Student: The target is a cyanobacterial anti-sigma factor antagonist: MLTNLASPEISLVRLQGEFNASNAAALQTQLTSVVQSSIPSTVLVDMEKVNFLDSAGLMALVSAMSLAHRLNRRFSLCGVSPSIRIIFEITQLDRVFELFETRAEFEALLS

The starting minibinder is: SSSSSRFREFARYFRSPGVGDRFRERFRDFIERARDDDDDDLRRILRAFAPDLDALHAAILSFFSDDDDE

A model of the two together, with the target as the first chain:
């Protein structure tokens, strides 16, 4: 029996609303729990319904991505609004985050 | 892997002298552009980041530090 050893499984996290200091810790816990899953998978965070992100929210994403890197697991974002994407450009975190316009674009690159 | 190399290269770049000043300068430049832009969402987000620039720079550094650096 042959299985796909390059584990193509996607752990999808759909976020919505605003992320700030009041909920950044919960966001970080949710994301790191998914990244630490016993089943190796690519983590895809869908931000299509996220309309606000401050420094606390950003650092929750950075923390999760850094953990995924240490565990050799792919961590990607999709649906980042144009306004939020500017923050990634300012910090140059777009050099280390994988950013896709849509989930479909991410999935198309898996094939 | 190439992912590990990309992280290490970014960490080395981000720790280099003057990057903190360029980070603050780049942020200020975008705030100036946002003042002339009709994008209220961008202005709201930038305003939320403005008071935390030094802390944000330090926090990002902590996640991308190279353990081999002295």
């Amino acid at each position: 029996m042959l299985t796909n050893l390059a584990s193509p499984e996607i752990s999808l996290v759909r976020l919505q609303g605003e992320f700030n200091a009041s909920n950044a810790a919960a966001l970080q816990t949710q994301l790191t729990s998914v990244v630490q899953s016993s089943i190796p998978s690519t983590v895809l965070v869908d931000m299509e319904k996220v309309n606000f992100l401050d420094s606390a929210g950003l650092m929750a994403l950075v923390s999760a991505m850094s953990l995924a890197h240490r565990l050799n697991r792919r961590f990607s974002l999709c649906g980042v609004s144009p306004s939020i994407r500017i923050i990634f450009e300012i910090t140059q975190l777009d050099r280390v985050f994988e950013l896709f316009e849509t989930r479909a674009e991410f999935e198309a690159l898996l094939s | 892997s190439s992912s590990s190399s990309r992280f290490r290269e970014f960490a080395r770049y981000f720790r280099s002298p003057g990057v903190g000043d360029r980070f603050r300068e780049r942020f200020r430049d975008f705030i100036e552009r946002a003042r002339d832009d009709d994008d209220d969402d961008l202005r709201r987000i930038l305003r939320a980041f403005a008071p935390d620039l030094d802390a944000l720079h330090a926090a990002i550094l902590s996640f991308f530090s190279d353990d081999d650096d002295e």

Tutor: All structures and outcomes here are computed, with each effect inferred by comparing predicted interfaces rather than measured.

Student: With the starting binder as the reference, is L42Q/I45E/F49A good or bad for binding?

Tutor: Neither, by prediction, so the reference stands. In binder helix 3, Q42 loosens its hold on target I86, E45 trades hydrophobic packing for a hydrogen bond to target S83, and A49 keeps only target I87. New packing elsewhere may compensate.

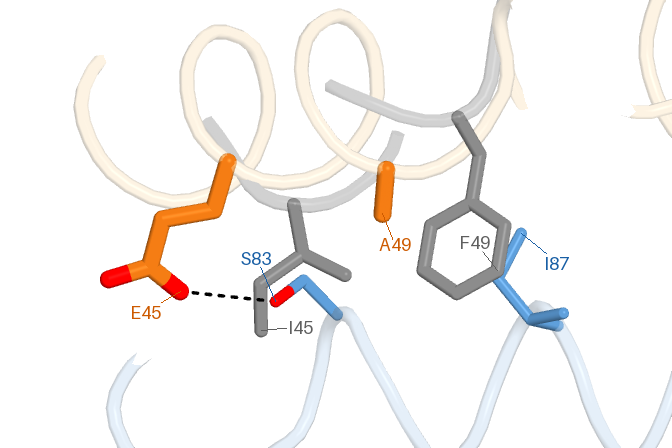
I45E/F49A near target S83 and I87, with the old binder overlaid on the new pose, old side chains gray, new ones orange and target residues blue. The close-ups each come from a single predicted structure, whose polar contacts are dashed; the text goes by what most predictions agree on, which may be fewer bonds.

Student: Would you expect S3I/F30I to help the binder engage the target?

Tutor: No, predicted engagement seems unaffected, and neither replacement is kept. I3, in helix 1, shifts from grazing target H69 to meeting R74. In helix 2, I30 covers target I86 and I90 as phenylalanine does, suggesting that a ring is optional there.

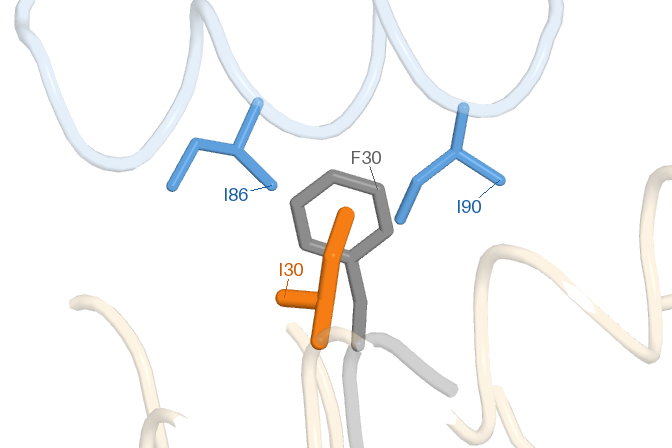
F30I beside target I86 and I90.

Student: Which direction does affinity move with A48T/D52E?

Tutor: Upward, in the prediction, making this the reference. In helix 3, T48 keeps target F52 and also reaches D54, while the longer E52 preserves the hydrogen bond to target S55. The added reach may help, though neither replacement is tested alone.

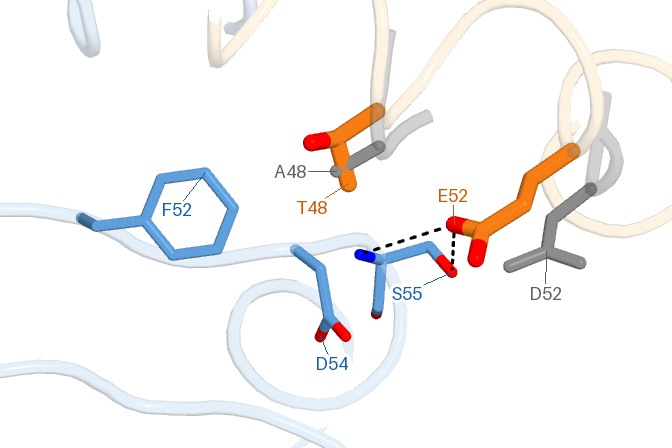
A48T/D52E with target F52, D54 and S55.

Student: Does F30Y/F49D weaken binding?

Tutor: Yes, the predicted loss is large, and no reliable pose emerges. In the reference, F30 lies against target I86 and I90, and F49 against L53, D54, S55, L58 and I87. Aspartate in that mostly greasy patch, near acidic D54, could be costly, but tyrosine may contribute too.

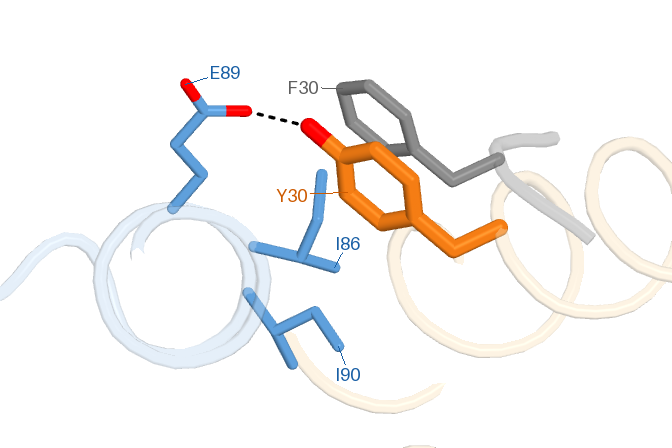
F30Y with target I86, E89 and I90.

Student: Sort S3R/F10L/D67I into a bin: stronger binder, weaker binder or no change.

Tutor: No predicted change, so we keep the reference. R3 hydrogen-bonds to target N72, L10 retains target V96 and adds R95, and I67 stays clear of the target. Binder R6 and F7 lose contacts, perhaps cancelling the gains.

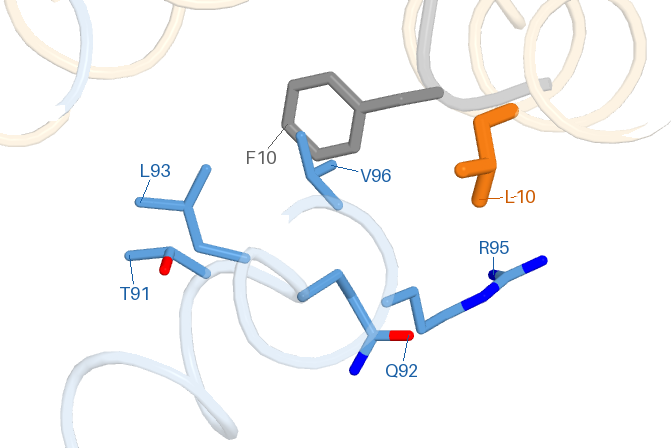
F10L near target Q92, L93, R95 and V96.

Student: Does R6K/R26N/F30E weaken or strengthen binding?

Tutor: It weakens predicted binding, and the pose shifts. The hydrogen bond from R6 to target V96's backbone disappears, as does the packing of positions 26 and 30 on target I90. Asparagine and glutamate probably make poor partners for that hydrophobic side chain.

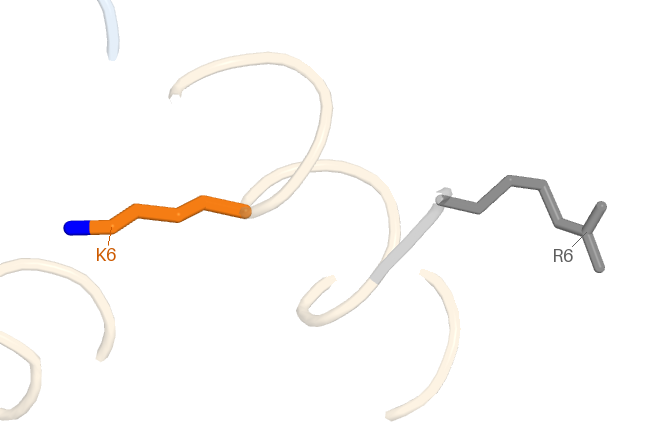
R6K, with the old binder overlaid on the new pose and no target residue near enough to draw.

Student: Is F7M/F10N/L42M good or bad for binding?

Tutor: Bad, the prediction says. F7 spans target M65, S66, H69 and V96, whereas M7 merely brushes H69. N10 gains a hydrogen bond to target R95's backbone, and M42 keeps target I86 but loses S83. Losing helix 1's broad ring at 7 is a plausible cause.

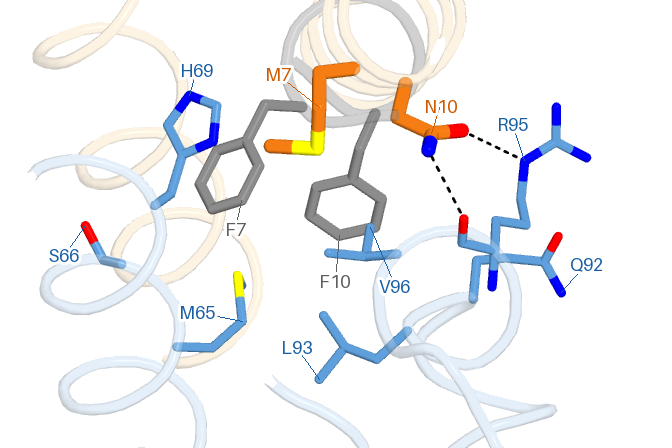
F7M/F10N near target M65, H69, R95 and V96.

Student: Would you expect F49T/S62A to help engagement?

Tutor: No, it should hinder it. T49 only grazes target I87, giving up the ring's wide coverage, and binder R6 and L42 lose hydrogen bonds. Position 62 has no lasting target contact either way. These losses may explain the drop in this setting.

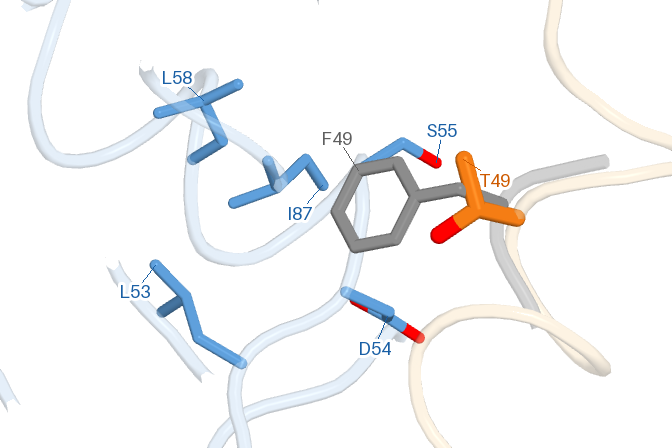
F49T near target L53, S55, L58 and I87.

Student: Which way does affinity go with F23I/R26K?

Tutor: Predicted affinity rises, and this becomes the reference. In helix 2, K26 rests on target I90 as arginine does, while I23 loses target T91 and only skims I90. These thinner contacts don't explain the gain.

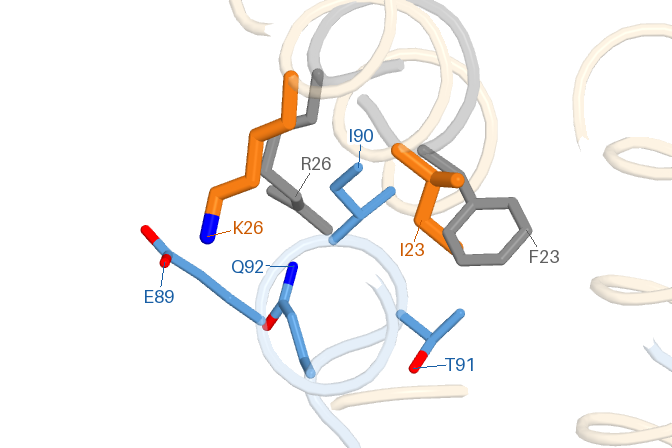
F23I/R26K beside target I90 and T91.

Student: Does F14I/F49N weaken binding?

Tutor: Yes, in the prediction it does. Position 14 grazes target T91 either way. N49 swaps packing on target L53, D54, S55 and I87 for a hydrogen bond to S55's backbone, apparently a poor exchange here.

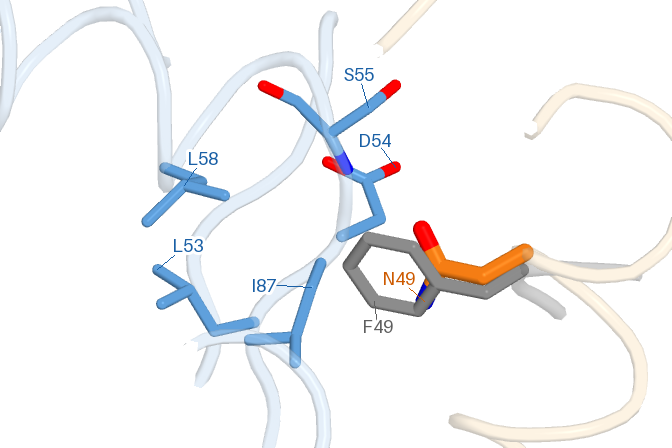
F49N near target L53, D54, S55 and I87.

Student: Which bin takes F7W/Y13F/D39N: stronger, weaker or unchanged?

Tutor: Much weaker, as predicted. W7 keeps target M65, S66 and H69 and adds V96. F13 loses the hydroxyl's hydrogen bond to target Q92, while loop residue N39 forms one to target S83. Tryptophan's bulk might disturb the fit, since binder F10 loses target L93, but the contacts hardly explain so large a drop.

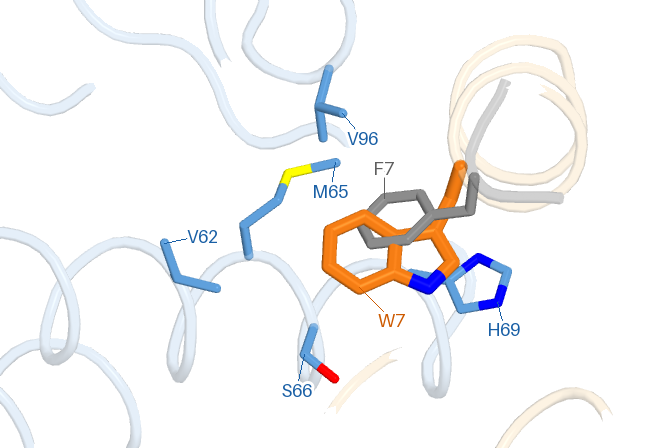
F7W with target M65, S66, H69 and V96.

Student: Does F7R/R44M weaken or strengthen binding?

Tutor: It sharply weakens predicted binding. R7 hydrogen-bonds to target S66, but leaves M65 and brings its positive charge near target R70. M44 loses both the salt bridge to target E18 and the packing on F52. Repulsion and a broken charge pair could both hurt.

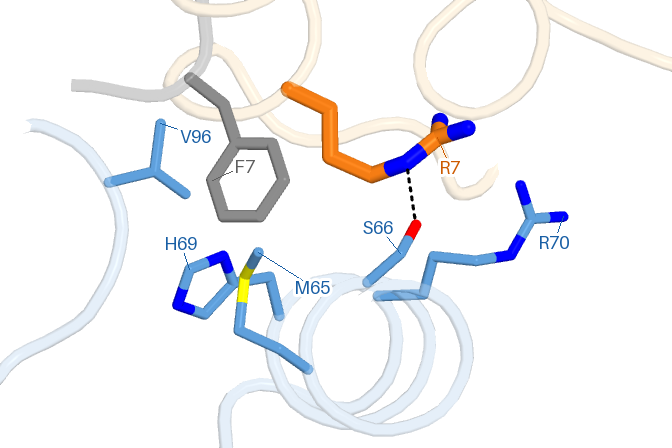
F7R near target M65, S66, H69 and R70.

Student: Good or bad for binding: F14L/K26M/L56K?

Tutor: Very bad, by prediction, with no dependable pose. In the reference, F14 grazes target T91, K26 meets I90, and helix 3's L56 nestles among S55, L58, M59 and T91. Burying lysine's charge there is my main suspect, though it isn't isolated.

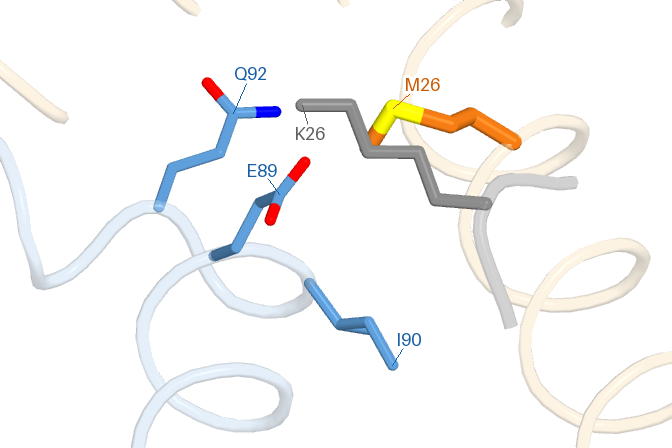
K26M near target E89, I90 and Q92, with the variant overlaid on the earlier design's pose.

Student: Would you expect Y13F/F49T/D67I to help engagement?

Tutor: Yes, it should, and it becomes the reference. F13 still packs on target Q92 and R95, T49 just reaches target I87, and I67 brushes target H69 instead of S66. Binder E52 no longer sits near the like charge of target D54, and F64 meets target V96, which may help.

Student: Don't all three appear in earlier steps that bring no gain?

Tutor: They do, with different companions, so context seems to matter. Neither the hydroxyl at 13 nor the ring at 49 looks essential.

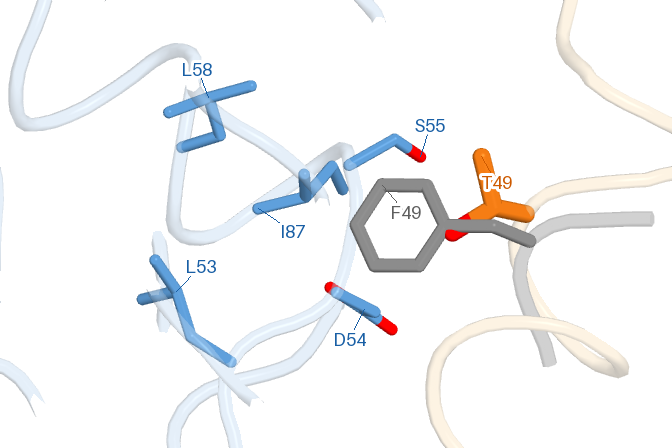
F49T near target D54, S55, L58 and I87.

Student: Where does affinity move with L42V/R44W/I45L?

Tutor: Steeply downward, in the prediction, leaving no trustworthy pose. In the reference, L42 meets target I86, I45 meets F52 and S83, and R44 pairs with E18. Tryptophan cannot form that salt bridge, a possible cause shared with R44M.

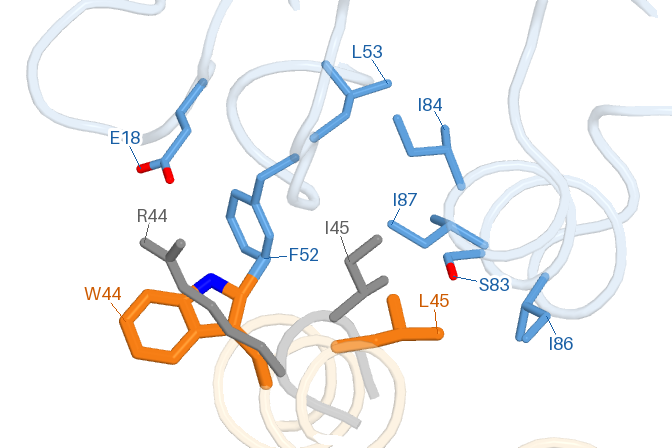
R44W/I45L near target E18, F52 and S83.

Student: Does S4Y/A59V weaken binding?

Tutor: Yes, predicted binding falls a long way. Position 4 only grazes target H69 either way, and V59 meets target M59 as alanine does. Branched valine may crowd this spot on helix 3, although the contacts don't establish that.

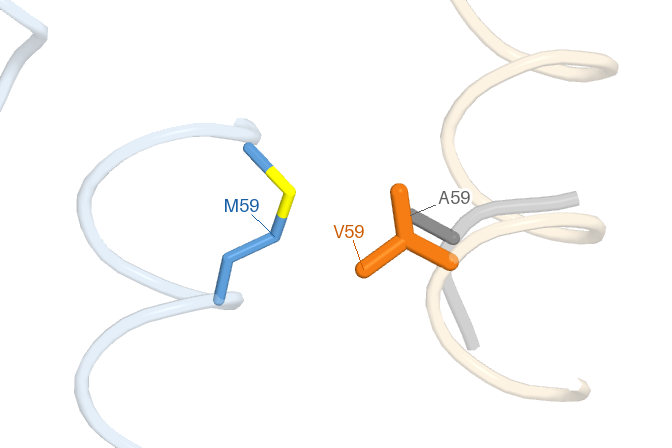
A59V beside target M59.

Student: Stronger binder, weaker binder or no change for E9R/L42A/F63V?

Tutor: A stronger predicted binder, and the new reference. Position 9 stays off the target, A42 lightly touches target S83 and I86, and V63 keeps target V62 while leaving M59, S63 and S66. Binder L46 gains target I86 and L56 gains I87, so smaller side chains may let helix 3 settle differently.

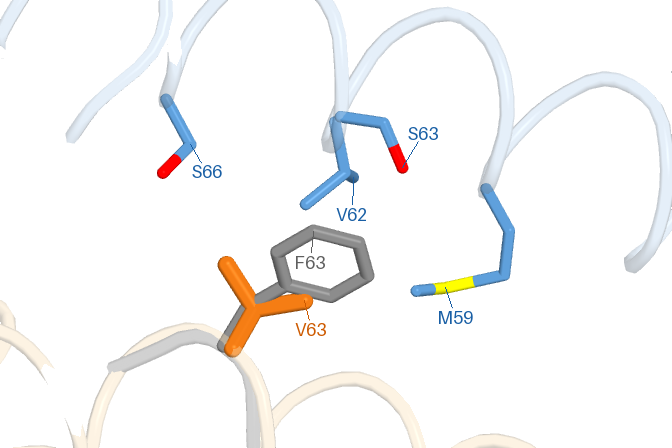
F63V with target M59, V62, S63 and S66.

Student: Which design comes out best overall?

Tutor: This last one, predicted to bind far better than the start, with a confidently modelled interface. It carries E9R/Y13F/F23I/R26K/L42A/A48T/F49T/D52E/F63V/D67I and reads: SSSSSRFRRFARFFRSPGVGDRIREKFRDFIERARDDDDDDARRILRTTAPELDALHAAILSVFSDIDDE

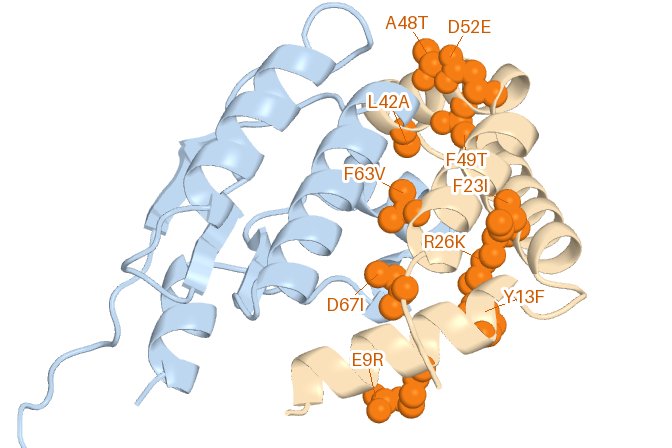
The whole final complex, with the target pale blue, the binder pale orange and side chains that differ from the start as orange spheres.

Student: What does this target want from a binder?

Tutor: The predictions favor broad hydrophobic packing with a few polar anchors, though every step combines replacements, so individual roles are inferred. In helix 1, they favor phenylalanine at 7 against target M65 and H69, with hydrophobic residues at 10 and 13 beside target Q92 and R95. In helix 2, nonpolar residues at 23, 27 and 30 cover target I90.

In helix 3, I45 meets target F52, while L56, a small A59 and I60 surround target M59. R44 pairs with target E18, E52 hydrogen-bonds to target S55, and T48 rests on target F52. Positions 42, 49 and 63 can be small in the right company.

The predictions argue against replacing F7 or R44, enlarging A59, putting a charge at 30 or 56, and placing aspartate or asparagine at 49.